Designing a minibinder against a DUF3243 protein

The target is a DUF3243 domain-containing protein from Bacillales, and the sequence used here may be one domain of it. Its binding site is mostly helical, with a hydrophobic patch bordered by charged side chains.

Target sequence: MSSDKKDEILSSFDEFQNYLNDKISKGEKLGLSEDQLAKGAERVAEYLKNHEAPRNTEEKLLQEMWKVSDDDEKHQMAHVLVKLAKKEGN

Starting binder, 91 residues: SEEERRRRLAEEFEAEAEAPELAEAGKDSPEAREEIQRLFREAARMLREGEDIDDAIGLGWVASYLVEDYIEAKRRGEDVTLEDVVRRYRQ

Here is the predicted structure of the unmutated complex.
Amino acid sequence: MSSDKKDEILSSFDEFQNYLNDKISKGEKLGLSEDQLAKGAERVAEYLKNHEAPRNTEEKLLQEMWKVSDDDEKHQMAHVLVKLAKKEGN
Amino acid sequence: SEEERRRRLAEEFEAEAEAPELAEAGKDSPEAREEIQRLFREAARMLREGEDIDDAIGLGWVASYLVEDYIEAKRRGEDVTLEDVVRRYRQ
Repeated sequence: MSSDKKDEILSSFDEFQNYLNDKISKGEKLGLSEDQLAKGAERVAEYLKNHEAPRNTEEKLLQEMWKVSDDDEKHQMAHVLVKLAKKEGN
Repeated sequence: SEEERRRRLAEEFEAEAEAPELAEAGKDSPEAREEIQRLFREAARMLREGEDIDDAIGLGWVASYLVEDYIEAKRRGEDVTLEDVVRRYRQ
């Protein structure tokens, strides 16, 4: 498989993860708690749910999960997103 | 300290409002550039004036996301302007 196909498959999801990783890393260096980082991620996710056309399947899945979630579930999902972003920083 | 964290976050958002990549992204979309700058500056103001830090972070992160969304779209070869990106999210 060419690098272009691999990049296409990974780029949409990687773009979102790279964005979060950058913000999470900077926030941790400033001393923000995981809860504060999760609230920041939650607000970005709330903004994204109004996106008319998700750019990939992963964004669409996140949007659909977010639409059916209550506030507590959204907060917990945001914590998982923070953990995922930290792990992707390898 | 929280006061120091607020100051450093505010300085970062203020710098993002003046960042060269935002100036370049908004070269043909001055109103969209100004709107994103306003979001960064409002986030910084909230931090410096002691308003809710979580709300300020959210506002500044959304502003940053709009710029990154444009940059990545252009990298993929999409025919979009910064105005197009901001308009999609303004609704």

In the starting design, binder helix 4 runs along the site, setting Trp61, Val62, Tyr65 and Leu66 against target residues that include Tyr19, Val44 and Tyr47. Helix 1 meets the target from Lys23 to Gly31, and helix 5 reaches its Tyr47 and His51. None of these binders has been made or tested, so all structures and outcomes are computed. Each trial mutates the running best, initially the starting design, and is compared with it.

Trial 1. What happens to binding if the binder takes Asp55 to Gly and Glu72 to Tyr? Prediction: it is roughly unchanged. Gly55 gives up a salt bridge with target Arg43, while Tyr72 still rests against target Glu15 without placing a negative charge beside it. A loss and a gain may cancel, or neither may matter much. The starting design remains the running best.

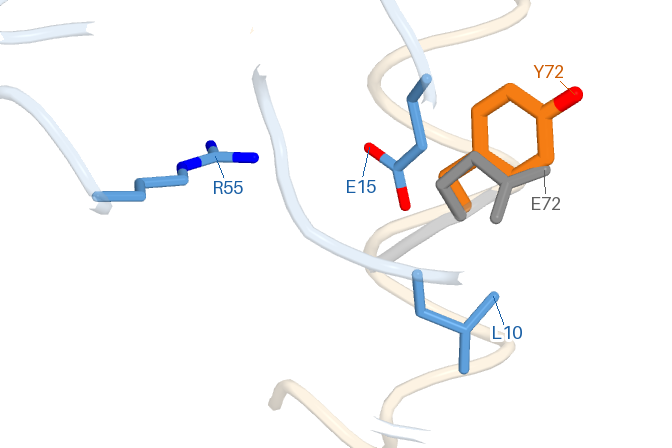
Glu72 to Tyr, with the old side chain gray, the new one orange, and target Leu10, Glu15 and Arg55 blue. Here and below, any dashes link polar atoms that lie close in one sampled model; the text counts only contacts that most of the models share.

Trial 2. How would you characterise the effect of Trp61 to Tyr with Tyr65 to Ile? Prediction: strongly unfavourable. Binder Trp61 lies against target Lys23, Ile24, Gly40, Ala41 and Val44, while Tyr65 touches target Tyr19 and Leu48 and hydrogen-bonds to Arg55. The variant cannot be placed reliably on the target, perhaps because two smaller side chains leave this patch underfilled. Neither mutation is kept.

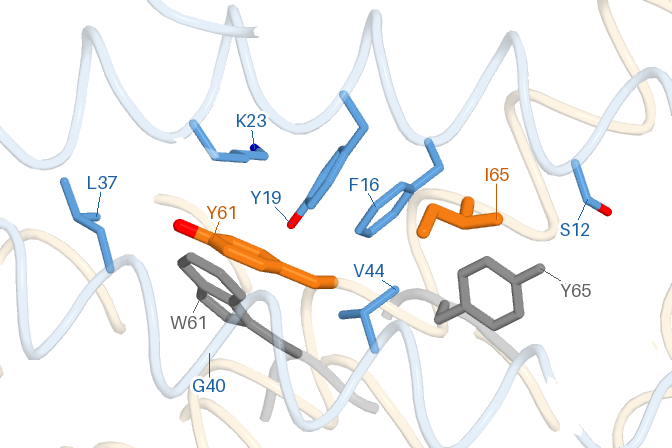
Trp61 to Tyr and Tyr65 to Ile, with target residues including Tyr19, Lys23 and Val44.

Trial 3. Do Leu9 to His and Glu16 to Ile weaken or strengthen the binder's grip? Prediction: they weaken it greatly. The pair replaces a hydrophobic partner of target Leu30 with a polar ring and removes a salt bridge to target Lys23. Either could be responsible, and no dependable bound structure emerges. Both are dropped.

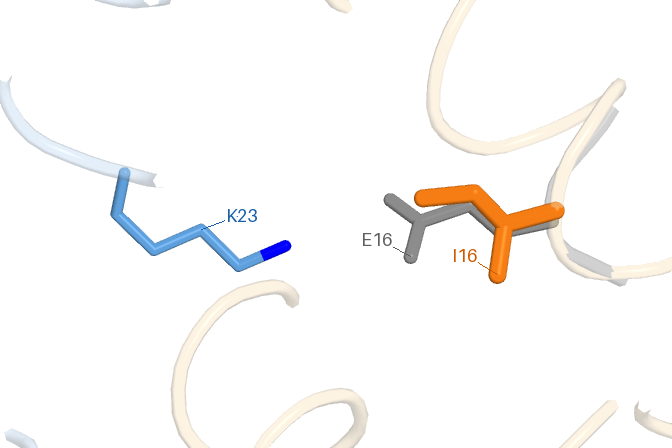
Glu16 to Ile beside target Lys23, with the variant laid onto the earlier design's pose.

Trial 4. If you try Arg5 to Trp and Arg76 to Gln, what would you anticipate? Prediction: essentially no change in binding. Where Arg5 touches target Leu30 and Gly31, Trp5 reaches Leu30, Leu32 and Gln36. Gln76 trades a salt bridge with target Glu15 for a hydrogen bond, but also removes a positive charge near target Arg55. These exchanges may balance, and the running best stays.

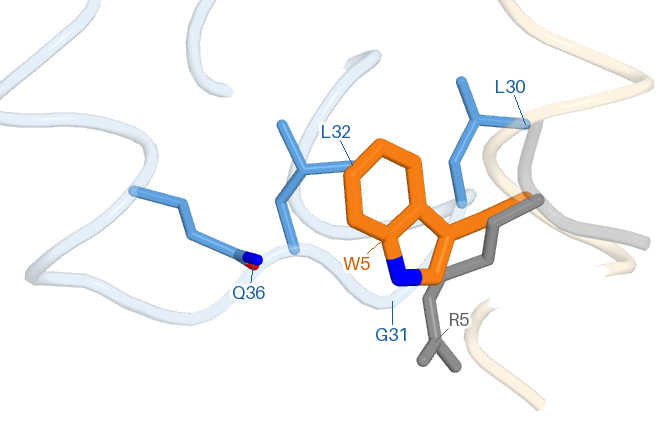
Arg5 to Trp, with target Leu30, Gly31, Leu32 and Gln36.

Trial 5. What happens to binding with Asp54 to Trp and Asp69 to Glu? Prediction: it gets much weaker. The binder's two aspartates form salt bridges with target Lys39 and Arg55, respectively. Tryptophan replaces charge with bulk, and glutamate keeps the charge on a longer arm. The first looks more disruptive, but the modelled complex is too uncertain to tell. Neither is retained.

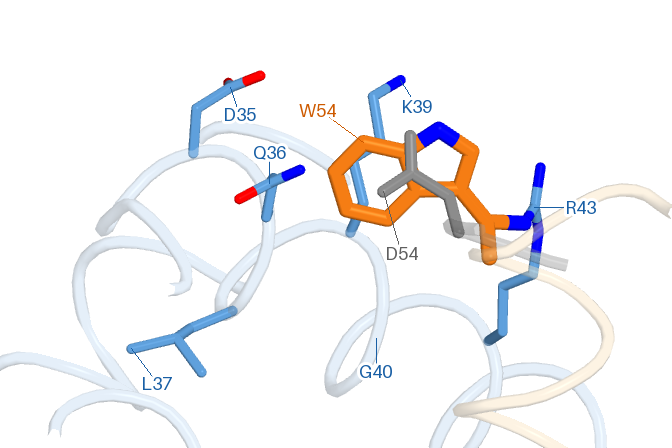
Asp54 to Trp, with target residues including Gln36, Lys39 and Arg43.

Trial 6. What is the effect of Glu72 to Asn with Arg88 to Lys? Prediction: strongly favourable, with much better binding. Asn72 keeps the contact with target Glu15 without pairing two negative charges, while residue 88 only grazes target His51 before and after. Relief of repulsion is a plausible reason, though it is not isolated, and similar relief in trial 1 brings no net gain alongside Gly55. This variant becomes the running best.

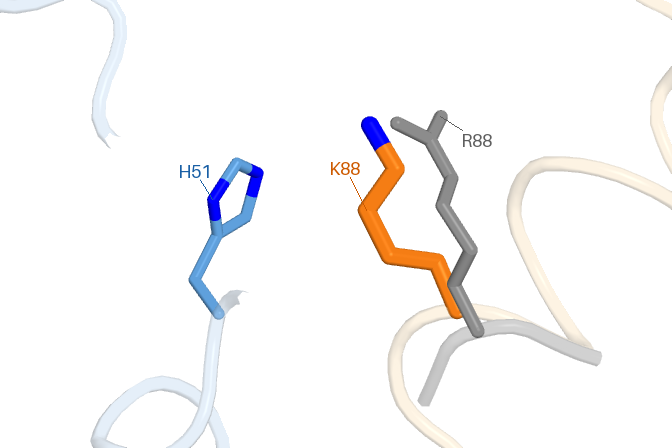
Arg88 to Lys, with target His51.

Trial 7. Does Arg5 to Leu weaken or strengthen the grip? Prediction: it strengthens it. The side chain's contacts shift from target Leu30 and Gly31 to Gly31 and Leu32, and a compact hydrophobic residue probably suits this leucine-flanked loop. Elsewhere, binder Arg8 gains a hydrogen bond to the backbone of target Leu30 and Tyr65 gains contact with target Tyr47, although binder Leu9 leaves Leu30. Leu5 is carried forward.

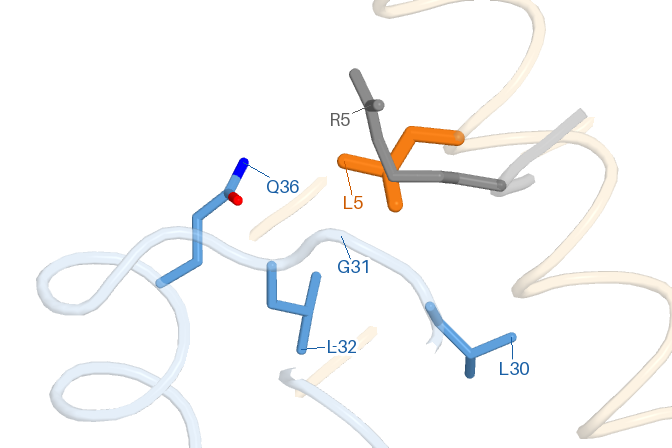
Arg5 to Leu, with target Leu30, Gly31, Leu32 and Gln36.

Trial 8. If you try Arg8 to Phe, what would you expect for binding? Prediction: a steep decline. Binder Arg8 both leans on target Leu30 and hydrogen-bonds to its backbone. Phenylalanine's side chain cannot make that bond, which may explain the result, although the variant has no trustworthy bound arrangement to inspect. Arg8 stays.

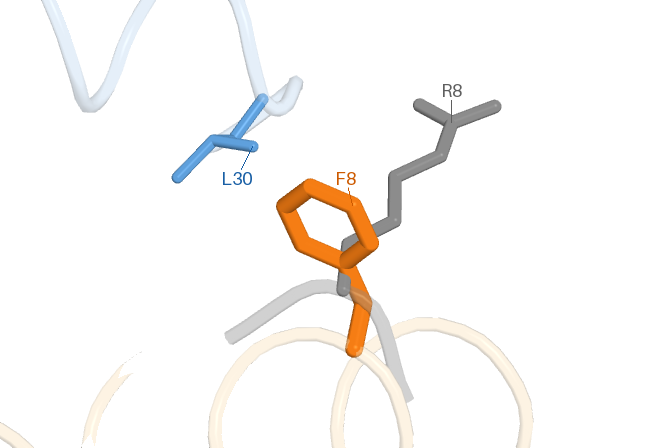
Arg8 to Phe, with target Leu30.

Trial 9. What happens to binding if we go with Tyr65 to Val? Prediction: it gets far weaker. The tyrosine spans target Tyr19, Val44, Tyr47 and Leu48, whereas valine reaches only Tyr19. Binder Leu66 also loses target Tyr47, and new contacts from binder Tyr89 do not compensate. Valine is hydrophobic but apparently too short for this surface, so Tyr65 stays.

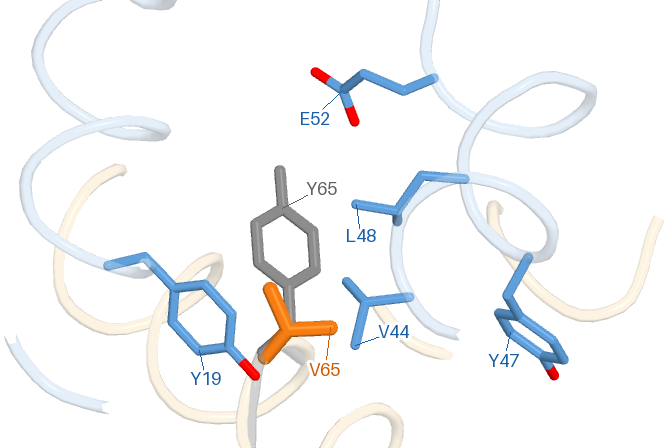
Tyr65 to Val, with target Tyr19, Val44, Tyr47, Leu48 and Glu52.

Trial 10. How would you characterise Ala19 to Asp with Lys88 to Arg in the binder? Prediction: favourable, as binding improves. The restored Arg88 keeps the salt bridge that Lys88 by now makes with target Glu52 and adds a backbone hydrogen bond with target His51. Binder Asp19, in a loop, has no steady target contact, just like the alanine. The added bond may explain the gain, but an indirect contribution from Asp19 is possible. Both join the running best.

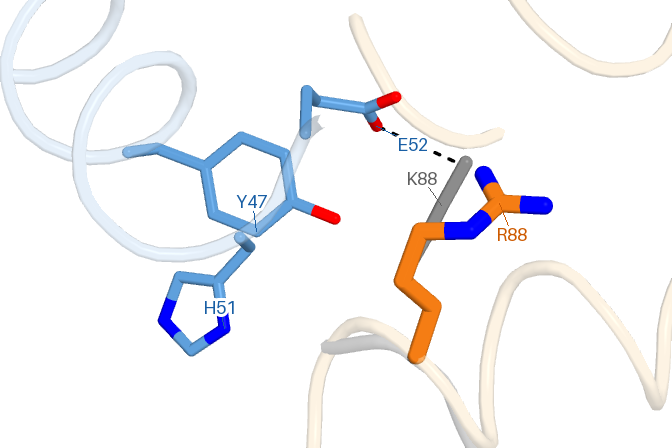
Lys88 to Arg, with target Tyr47, His51 and Glu52.

Trial 11. Do Leu66 to Phe and Asp69 to Ala tighten or loosen the grip? Prediction: they loosen it sharply. Phe66 touches target Tyr47 as leucine does, but neighbouring binder Tyr65 loses target Val44 and Tyr47. Ala69 escapes the like charge of target Glu52 while forfeiting the salt bridge with Arg55. The missing bridge, crowding by the new ring, or both could be responsible. The pair is dropped.

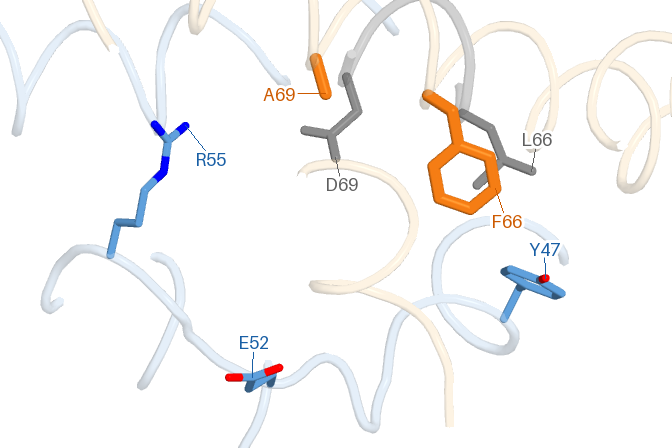
Leu66 to Phe and Asp69 to Ala, with target Tyr47, Glu52 and Arg55.

Trial 12. What would you anticipate from Asp54 to Glu and Trp61 to Met? Prediction: a large decline in binding. The longer Glu54 still touches target Lys39 but loses the salt bridge and comes near the negative target Asp35. Met61 keeps the backbone hydrogen bond with target Tyr19 and lies against Tyr19, Gly40 and Val44, yet misses Lys23, Leu37 and Ala41. Preserving charge and hydrophobicity seems insufficient when shape changes. Neither is kept.

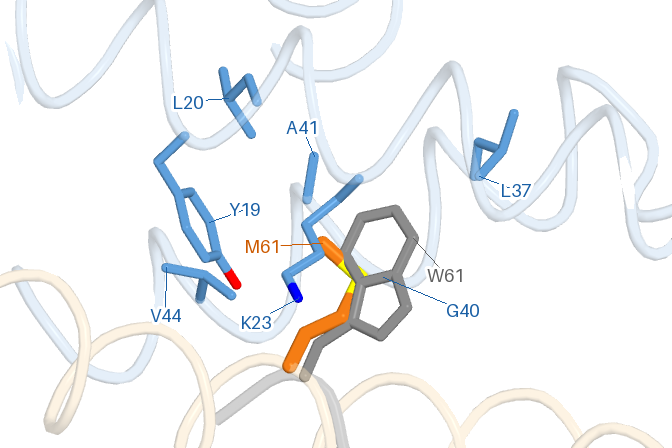
Trp61 to Met, with target residues including Tyr19, Lys23, Leu37 and Val44.

Trial 13. What happens to binding with Asp54 to Gly and Gln91 to Asn? Prediction: it becomes much weaker. Gly54 loses the salt bridge with target Lys39 and only skims the surface, while the terminal Asn91 loses a marginal contact with target His51. Binder Asp52 picks up a bridge to Lys39 without rescuing the design. Position 54 is the likelier cause, partly because glycine can destabilise a helix. The running best stands.

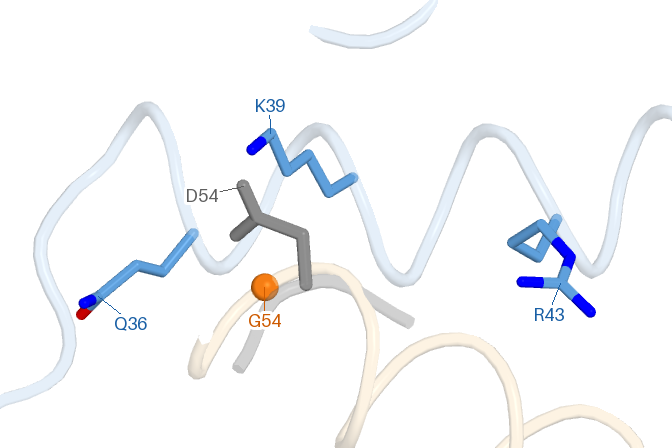
Asp54 to Gly, with target Gln36, Lys39 and Arg43.

Trial 14. What is the effect of Gly58 to Tyr with Val85 to Ile? Prediction: very unfavourable for binding. Tyr58 lies against target Arg43 and Tyr47, where glycine scarcely reaches Arg43, and Ile85 loses a faint contact with Tyr47. Despite gains elsewhere, packing is lost between binder Asp54 and target Lys39, and between binder Trp61 and target Ala41. The added ring may wedge helix 4 out of place. Both mutations are discarded.

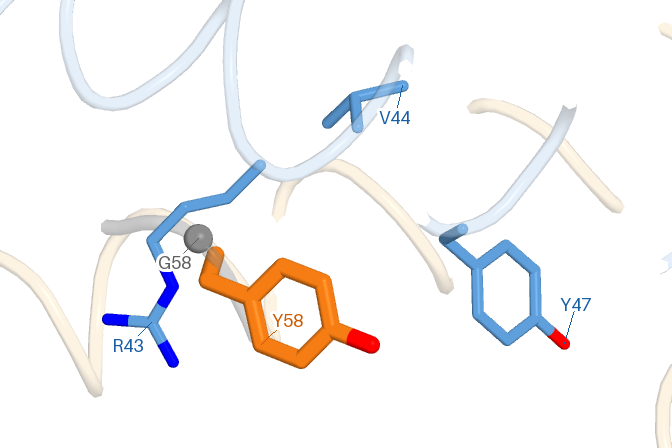
Gly58 to Tyr, with target Arg43, Val44 and Tyr47.

Trial 15. Would Trp61 to Arg and Tyr65 to Val strengthen or weaken the grip? Prediction: they weaken it severely. Both aromatic side chains covering the patch around target Val44 are gone, and no convincing complex is modelled. Val65 is already damaging alone in trial 9, so the cost of Arg61 cannot be separated, though a charge probably suits this patch poorly. Neither is adopted.

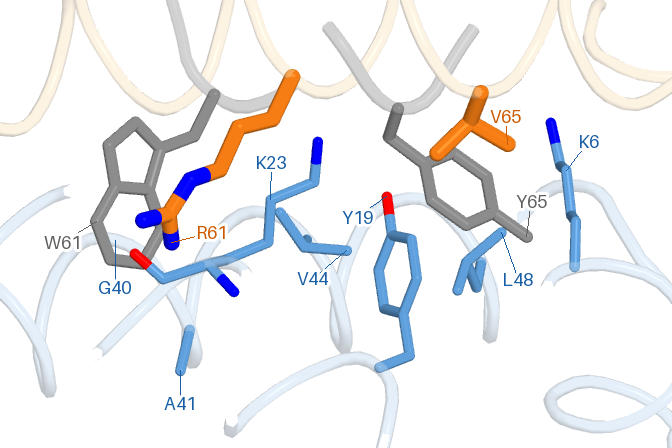
Trp61 to Arg and Tyr65 to Val, with target residues including Tyr19, Lys23, Val44 and Leu48.

Trial 16. If you try Val62 to Asp and Asn72 to Tyr, what would you expect? Prediction: a large drop in binding. Asp62 abandons valine's contacts with target Val44 and Tyr47 for a salt bridge with Arg43, which binder Asp55 loses. Tyr72 touches target Glu15 as asparagine does. Position 62 seems to sacrifice hydrophobic contact merely to relocate a bridge, though losing Asn72 may also matter. The running best is unchanged.

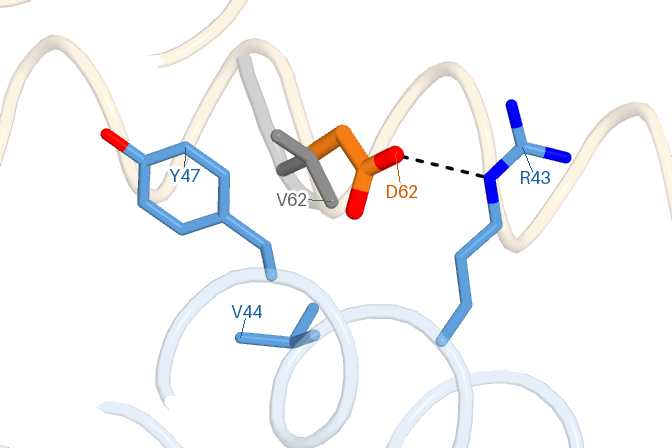
Val62 to Asp, with target Arg43, Val44 and Tyr47.

Trial 17. What happens to binding if we go with Asp54 to Ser and Leu66 to Tyr? Prediction: it gets far weaker. Ser54 touches target Lys39 but cannot form the salt bridge. Tyr66 keeps contact with target Tyr47 and adds a hydrogen bond, while binder Arg8 loses its backbone partner, by now target Lys29. The lost charge or the extra bulk may outweigh the new bond. Neither mutation is carried forward.

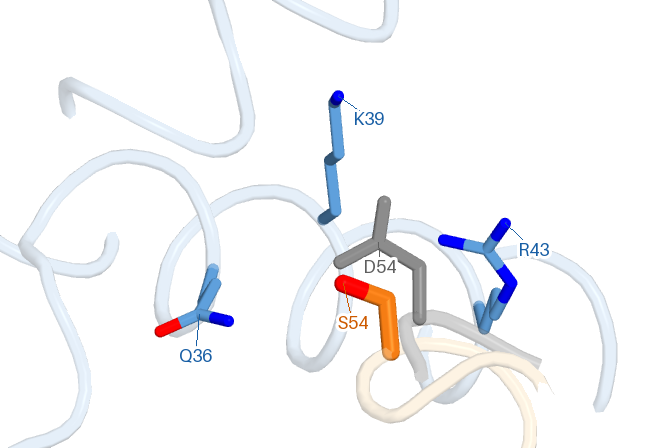
Asp54 to Ser, with target Gln36, Lys39 and Arg43.

Trial 18. How would you characterise Glu16 to Arg with Asp69 to Tyr? Prediction: strongly unfavourable, as binding suffers badly. Arg16 turns a salt bridge with target Lys23 into a meeting of positive charges, and Tyr69 rests against target Arg55 without the aspartate's salt bridge. Losing two complementary charge pairs is the likely cause, though their shares are unknown. Both are dropped.

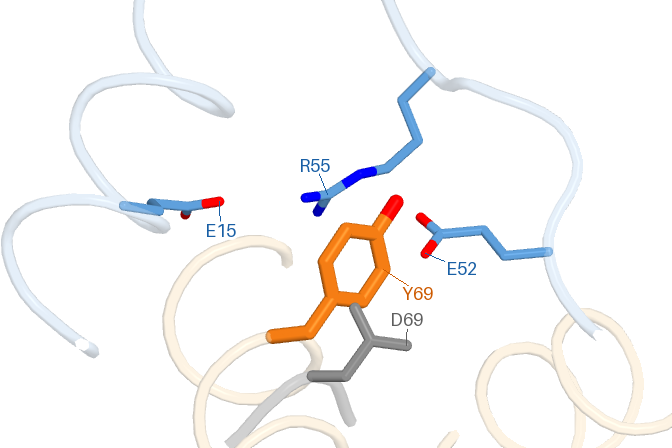
Asp69 to Tyr, with target Glu15, Glu52 and Arg55.

The best design overall comes from trial 10 and is predicted to bind far better than the start, with a confidently modelled interface. It carries Arg5 to Leu, Ala19 to Asp and Glu72 to Asn, while position 88 is back to its original arginine.

Final binder: SEEELRRRLAEEFEAEAEDPELAEAGKDSPEAREEIQRLFREAARMLREGEDIDDAIGLGWVASYLVEDYINAKRRGEDVTLEDVVRRYRQ

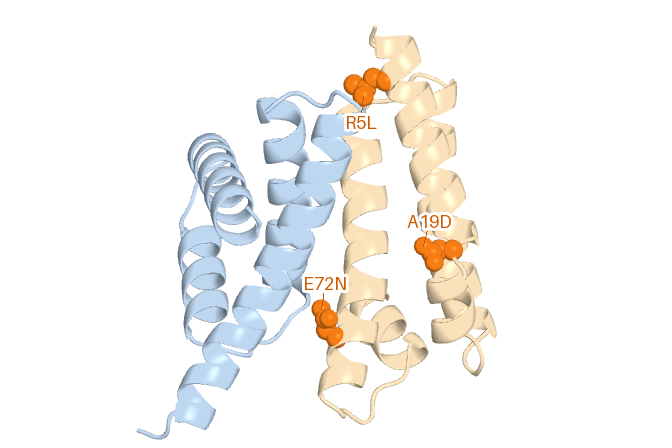
The whole final complex, with the target pale blue, the binder pale orange, and side chains that differ from the start as orange spheres.

The predictions favour an interface centred on binder helix 4, with large aromatics at Trp61 and Tyr65 covering the target's patch around Tyr19, Gly40 and Val44. The evidence is clearest for Tyr65, which is mutated alone, whereas Trp61 always changes with a partner. Beside them, the better designs keep modest hydrophobic side chains at Val62 and Leu66, against target Tyr47, and a glycine at 58.

Around this core, the predictions favour acids facing the target's bases: binder Glu16 with target Lys23, Asp54 with Lys39, and Asp69 with Arg55. Every variant that alters one of these fares far worse, although each carries two mutations. Opposite target Glu15, the favoured design has neutral Asn72, and its Arg88 engages target His51 and Glu52. On helix 1, single mutations support leucine at 5, against the target's loop at Gly31 and Leu32, and arginine at 8, which can hydrogen-bond to the target backbone.

The predictions weigh against shrinking the central aromatics, putting charges on the hydrophobic patch, adding bulk at 58 or 66, and removing or lengthening the acids at 16, 54 and 69. A new contact is best judged together with the contacts it displaces.